Designing a minibinder for a Cd(II)/Pb(II)-responsive regulator

The target is the Cd(II)/Pb(II)-responsive transcriptional regulator from Burkholderiales.

Target sequence: MKIGELAEVAGTAVETIHFYEREKLLPSAATAENNYRVYSTDHIDQLAFIRCCRSLNMTLDEVRSLLSLRESSAKDCAEVNALLDTHIEHVTHRIQELNALLTELQTIRASCSAPKALSECGVLSRLETGSTTSSASTRPQRHIDGAH

Starting binder: GFEYVMDESEALYQQYLALNAVTPQMVARQKELLAQQRELAKNAPSGEEKNHYESAMEAMYVVLERMKRGDVSEEMKAAFRRLLALR

Modelled complex:
């Protein structure tokens, strides 16, 4: 099939298909007469697999590793499971970081249980004091919690 | 850094809107920005940051390929907006 037909069937822009070919996630199409690229149903299946993995926030390198394992004659699911376990651990760690941030914000919010003038606001006072210690959440530990 | 690439991408989008056309200079600039974004993704820590930078690479590649065709359609504007939404 031509690339336009593949794009329609796979629900993927033509340019995205070319990107995946360039990134070596999708095998290059065969060349027909008149230099038309020819795609197969295997390309449809591989695009669906790539889109699924990307929707799970897997990096291009992780997707490439899964594709390599899938193409090998190895029947050992242990390597696929190990890659998924590593990815789940990274996601779990991010969830723990976000939960810690949520808890800190809830603590700051609780410091002001009644409406007051802004000059008397415990939330702003705590945020102003904390702003001298930074609030970047992507750094090891230390949290900004409410930087201005 | 990533902020610089996204700021320059927005400037390029504003040039595109003002001209309603694609110039060779705009194509060359998009190629430069894509190369910088590729290095950012290569050097990113694995995980969420790398995935985010790779998504921007993909969006920038889509814009570049449409630029090479001189695309002035609504699809080109949509491609730029998807790129800039990754900011």
């Amino acid at each position: 099939m031509k690339i336009g037909e593949l794009a329609e069937v796979a629900g993927t822009a033509v340019e995205t298909i070319h990107f995946y070919e360039r990134e070596k996630l999708l095998p290059s199409a065969a060349t027909a007469e008149n230099n038309y690229r020819v795609y197969s149903t295997d390309h449809i299946d591989q695009l669906a697999f790539i889109r699924c993995c990307r929707s799970l926030n897997m990096t291009l390198d992780e997707v490439r590793s899964l594709l390599s394992l899938r193409e090998s004659s190895a029947k050992d699911c242990a390597e696929v499971n190990a890659l998924l376990d590593t990815h789940i651990e990274h996601v779990t760690h991010r969830i723990q970081e976000l939960n810690a941030l949520l808890t800190e914000l809830q603590t700051i919010r609780a410091s002001c249980s009644a409406p007051k003038a802004l000059s008397e606001c415990g939330v702003l006072s705590r945020l102003e004091t904390g702003s001298t210690t930074s609030s970047a959440s992507t750094r090891p530990q230390r949290h900004i919690d409410g930087a201005h | 850094g990533f902020e610089y690439v996204m700021d320059e991408s927005e400037a390029l989008y504003q040039q595109y809107l003002a001209l309603n056309a694609v110039t060779p200079q705009m194509v060359a600039r998009q190629k430069e920005l894509l190369a910088q974004q590729r290095e950012l993704a290569k050097n990113a820590p694995s995980g969420e940051e790398k995935n985010h930078y790779e998504s921007a690479m993909e969006a920038m590649y889509v814009v570049l390929e449409r630029m090479k065709r001189g695309d002035v359609s609504e699809e080109m504007k949509a491609a730029f907006r998807r790129l800039l939404a990754l900011r």

All structures here are modelled, and every statement about binding is a prediction drawn from them rather than a measurement.

The first candidate makes the binder swaps R38K/E58D/E65H. R38, on helix 2, forms a salt bridge with target E23 near target R22. On helix 3, E58 rests against target F19 and Y20, and E65 against target E15. Predicted affinity decreases sharply, and no reliable binding mode emerges. The shorter aspartate may fall short of the aromatic rings, though any of the swaps could be responsible.

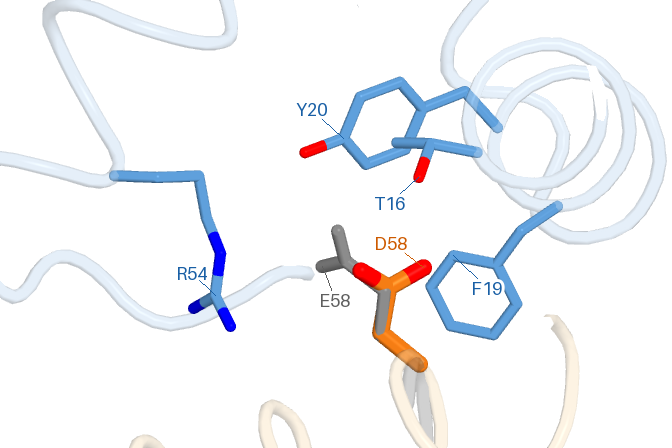
E58D overlaid on the earlier pose, with the old side chain gray, the new one orange, and target T16, F19, Y20 and R54 blue. Here and below, any dashes link polar atoms that lie close in one sampled model; the text goes by what most predictions agree on, which may be fewer bonds.

G47A/K50L/N51T alters helix 3 of the starting design. G47 grazes target T59, K50 lies against T59 and pairs with target D61, and N51 hydrogen-bonds to target R54 and N57. The result is a large decrease in predicted affinity. The new contacts cannot be trusted, but lost polar interactions are a plausible cause.

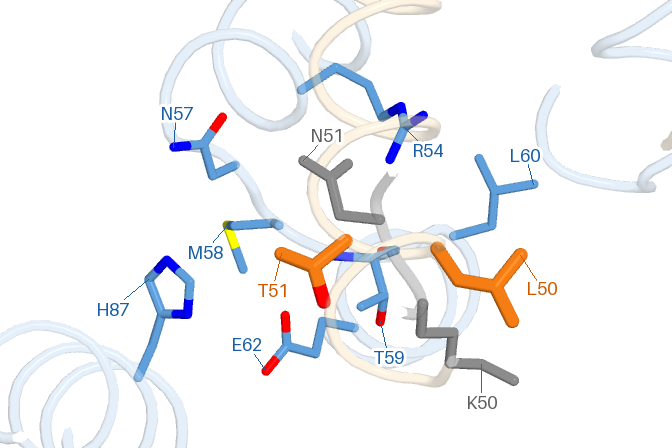
N51T/K50L overlaid on the earlier pose, near target R54, N57, M58 and T59.

R38D/N51D/Y61V changes the partner of target E23, the amide bonded to target R54 and N57, and a helix 3 tyrosine lying across target H18, F19 and R22. Predicted affinity decreases steeply, leaving the binder's placement uncertain. Valine probably cannot cover the surface that the ring does, and D38 may repel target E23.

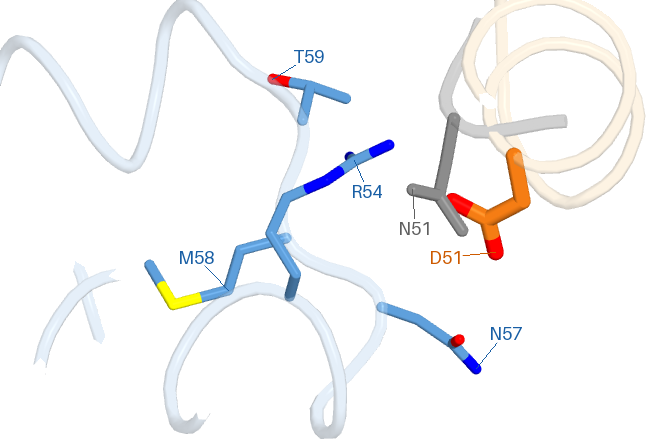
N51D overlaid on the earlier pose, near target R54, N57, M58 and T59.

S55R/R66L/R69K lies wholly on helix 3, where S55 hydrogen-bonds to target R54 and both arginines form salt bridges with target E15. Predicted affinity is about unchanged, so the starting design remains the running best. R55 hydrogen-bonds to target N57 and the backbone of target R54, but sits near R54's like charge, and these effects may cancel. K69 keeps its salt bridge, while L66 only brushes target E15.

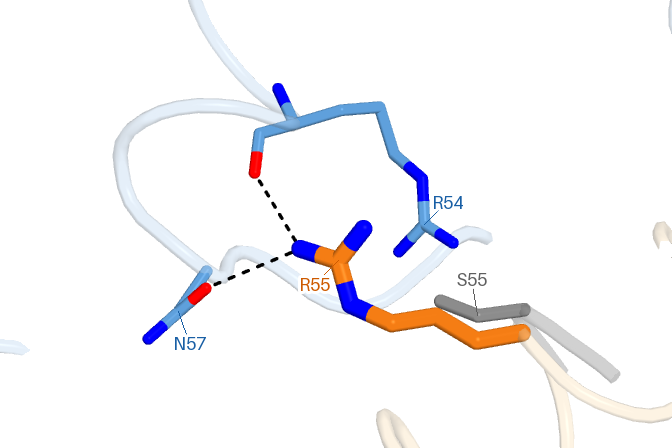
S55R with target R54 and N57.

R66M alone replaces an arginine that both packs and pairs with target E15. Predicted affinity holds roughly level. Methionine hardly reaches the glutamate, so this salt bridge seems dispensable, perhaps because binder R69 supplies another.

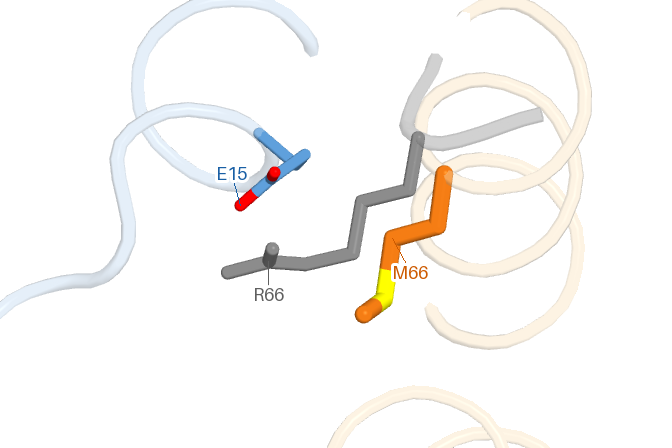
R66M with target E15.

Next comes N51D/E54K/E65V. N51 bonds to target R54 and N57, and E65 touches target E15. E54, also on helix 3, forms a salt bridge with target R54, packs against target T59 and L60, and hydrogen-bonds to the L60 backbone, close to target D61. A large decrease in predicted affinity follows, with no dependable pose. Lysine might suit the nearby acid, but it would probably repel target R54 and cannot accept a backbone hydrogen bond.

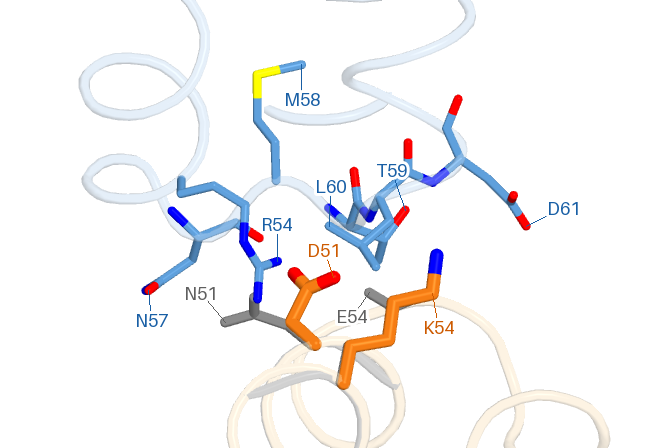
E54K/N51D overlaid on the earlier pose, near target R54, N57, T59, L60 and D61.

E54S changes only that glutamate, with its contacts to target R54, T59 and L60. Predicted affinity decreases greatly, and the complex can no longer be modelled with confidence. Serine is neutral and probably too short to link the target's arginine and backbone. That link appears to outweigh any repulsion from target D61.

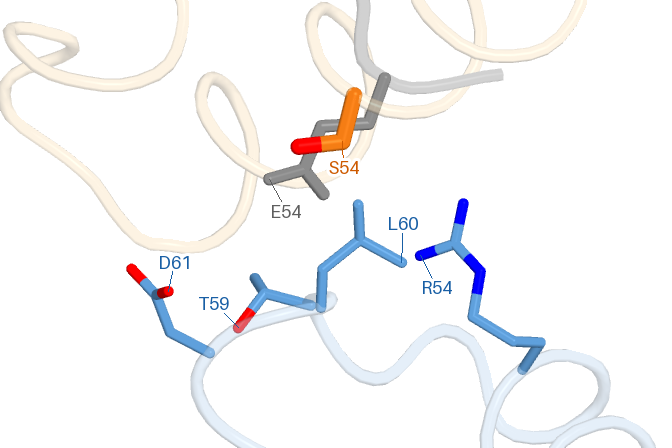
E54S with target R54, T59, L60 and D61.

E48F, early in helix 3, replaces a glutamate that leans on target R94 and forms a salt bridge with it. Predicted affinity increases, and this candidate becomes the running best. F48 packs against target N57 and R94, suggesting that a broad ring serves better here than an ion pair. Binder N51 also trades its hydrogen bonds to target R54 and N57 for one to the target M58 backbone, and binder E54 is no longer close to target D61.

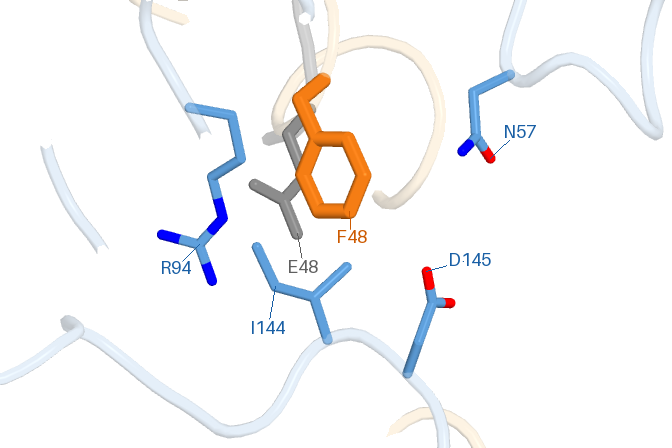
E48F with target N57, R94, I144 and D145.

D7R/Y16L/S55D is built on that design. D7 and Y16, on helix 1, have no lasting contact with the target, while S55 hydrogen-bonds to target R54. Predicted affinity increases again, and all three swaps carry forward. D55 now forms a salt bridge with target R54. This is the likeliest source of the gain, although R7 and L16, still outside the interface, could act indirectly.

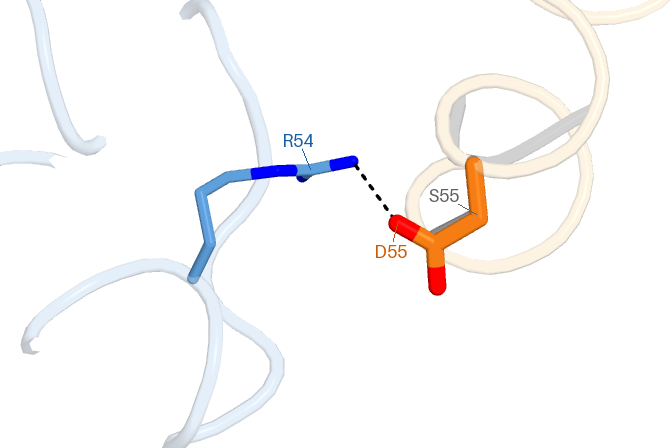
S55D with target R54.

E49H/E58Y/V62H returns to helix 3. E49 has no regular partner, E58 packs against target T16, F19 and Y20 and hydrogen-bonds to Y20, and V62 touches target E15. Predicted affinity decreases sharply. No convincing pose remains, possibly because the larger rings crowd a closely fitted surface.

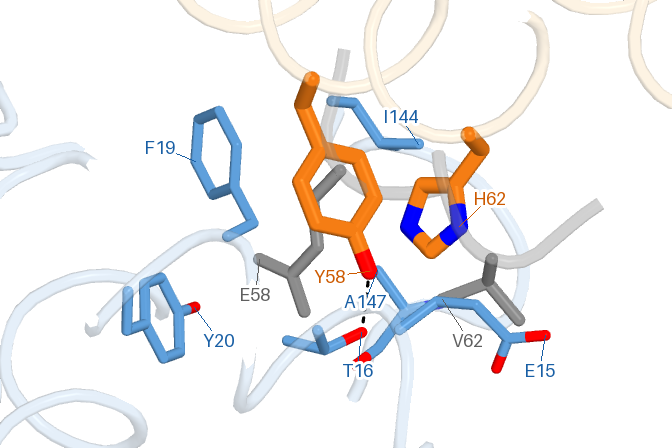
E58Y/V62H with target E15, T16, F19 and Y20.

E49K/D55L/E58D changes the same unengaged E49, the partner of target R54, and the glutamate bonded to target Y20. The decrease in predicted affinity is large, and the binding geometry is unresolved. Leucine cannot make the salt bridge, and D58 may be too short for the hydrogen bond.

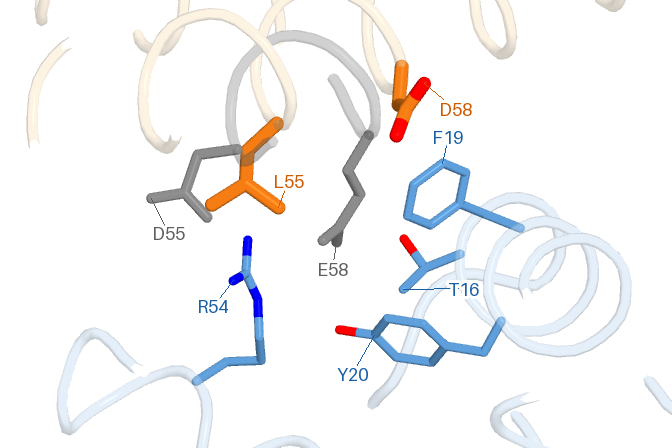
D55L/E58D overlaid on the earlier pose, near target T16, F19, Y20 and R54.

In D55S/E58K/Y61F, the outgoing aspartate pairs with target R54, the glutamate bonds to target Y20, and the tyrosine covers target H18, F19 and R22. Predicted affinity again decreases steeply, without a trustworthy structure. Losing both acids may be costly, but that effect cannot be separated from losing the tyrosine hydroxyl.

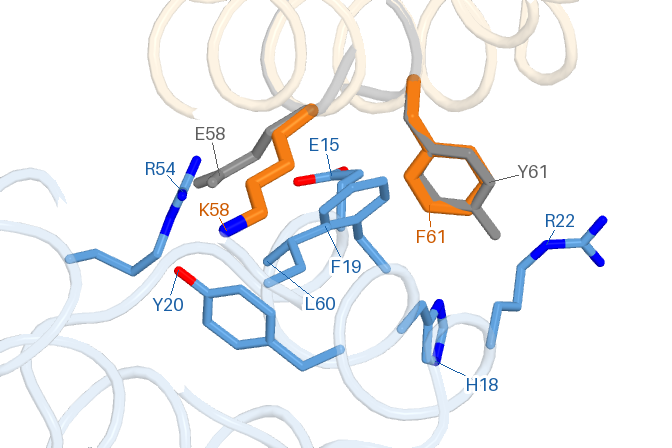
E58K/Y61F overlaid on the earlier pose, near target H18, F19, Y20 and R22.

K31E/N51S/E75S combines swaps outside the interface, on helices 2 and 4, with one at N51, which touches target N57 and bonds to the target M58 backbone. Predicted affinity increases, making this the running best. S51 hydrogen-bonds to target R54 through both backbone and side chain, bonds to the backbones of target N57 and M58, and nestles against target N57 and T59. Farther along, binder Y61 gains packing and R66 a salt bridge with target E15. The small serine probably lets the helix settle against the target loop, though the swap is not tested alone.

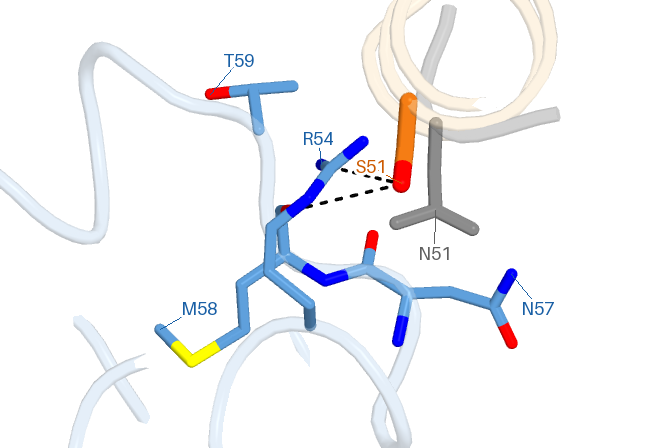
N51S with target R54, N57, M58 and T59.

H52S/E58R/L86A follows. H52 on helix 3 and L86 on helix 4 only skim target D145 and G146, while E58 sits on target T16, F19 and Y20. Predicted affinity scarcely moves, and the swaps are not kept. The pose shifts, and R58 packs against the same residues without the hydrogen bond, while S52 and A86 make no stable contact. Packing by a long side chain may therefore matter more at binder position 58 than negative charge.

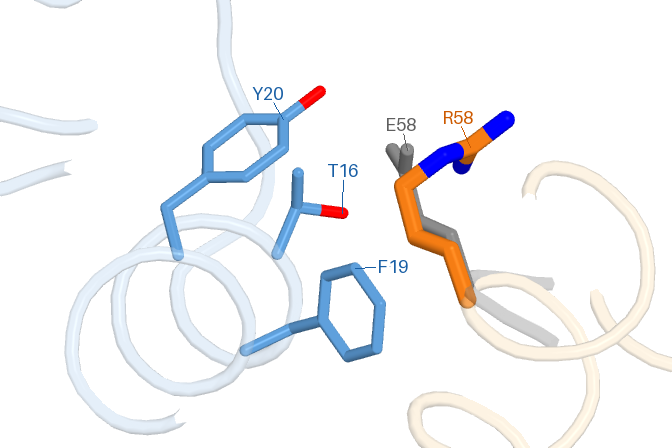
E58R with target T16, F19 and Y20.

K50L/D55E/V62E replaces residues that meet target T59, R54 and E15, respectively. Predicted affinity decreases greatly, and the binder finds no well-defined position. E62 would put an acid against target E15, a likely penalty, and the other swaps may also disturb the fit.

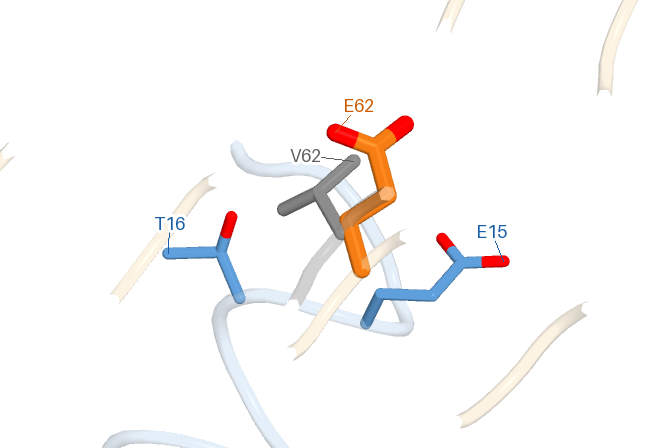
V62E with target E15 and T16.

F2D/Y53G/R87Q changes F2 on helix 1 and Y53 on helix 3, neither consistently touching the target, and the terminal R87, which grazes target D145. Predicted affinity stays about the same, and the running best stands. None of the new residues engages the target, which may explain the indifference.

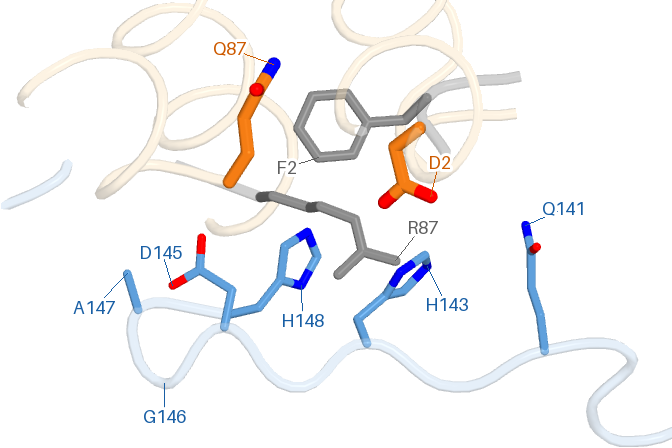
R87Q/F2D with target Q141, H143, D145, G146, A147 and H148.

The best design overall is the thirteenth candidate, which carries D7R/Y16L/K31E/E48F/N51S/S55D/E75S. Its predicted affinity is far above that of the starting design, and its interface is modelled with confidence.

Final binder: GFEYVMRESEALYQQLLALNAVTPQMVARQEELLAQQRELAKNAPSGFEKSHYEDAMEAMYVVLERMKRGDVSESMKAAFRRLLALR

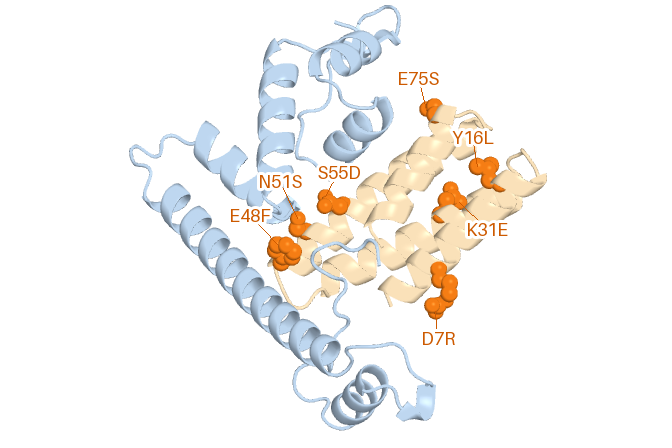
The final complex, with the target pale blue, the binder pale orange, and side chains that differ from the start as orange spheres.

The predictions favor an interface carried by binder helix 3. Toward its beginning, they favor an aromatic ring at position 48 against target N57, R94 and I144, and a small hydrogen-bonding serine at 51 against the target loop from N57 to T59, with binder K50 alongside. Glutamate at 54 and aspartate at 55 both pair with target R54. Single swaps support the choices at 48 and 54, whereas those at 51 and 55 are inferred from combined swaps.

Farther along, the modelled interface uses binder M57, a long side chain at 58 and Y61 to cover the patch around target F19. Binder V62, E65, R66 and R69 surround target E15, although the charge at 66 can be spared. The predictions argue most directly against giving up the glutamate at 54. Less certainly, they disfavor aspartate or threonine at 51, leucine at 50, aspartate, tyrosine or lysine at 58, replacing the tyrosine at 61, and a bulky or acidic residue at 62.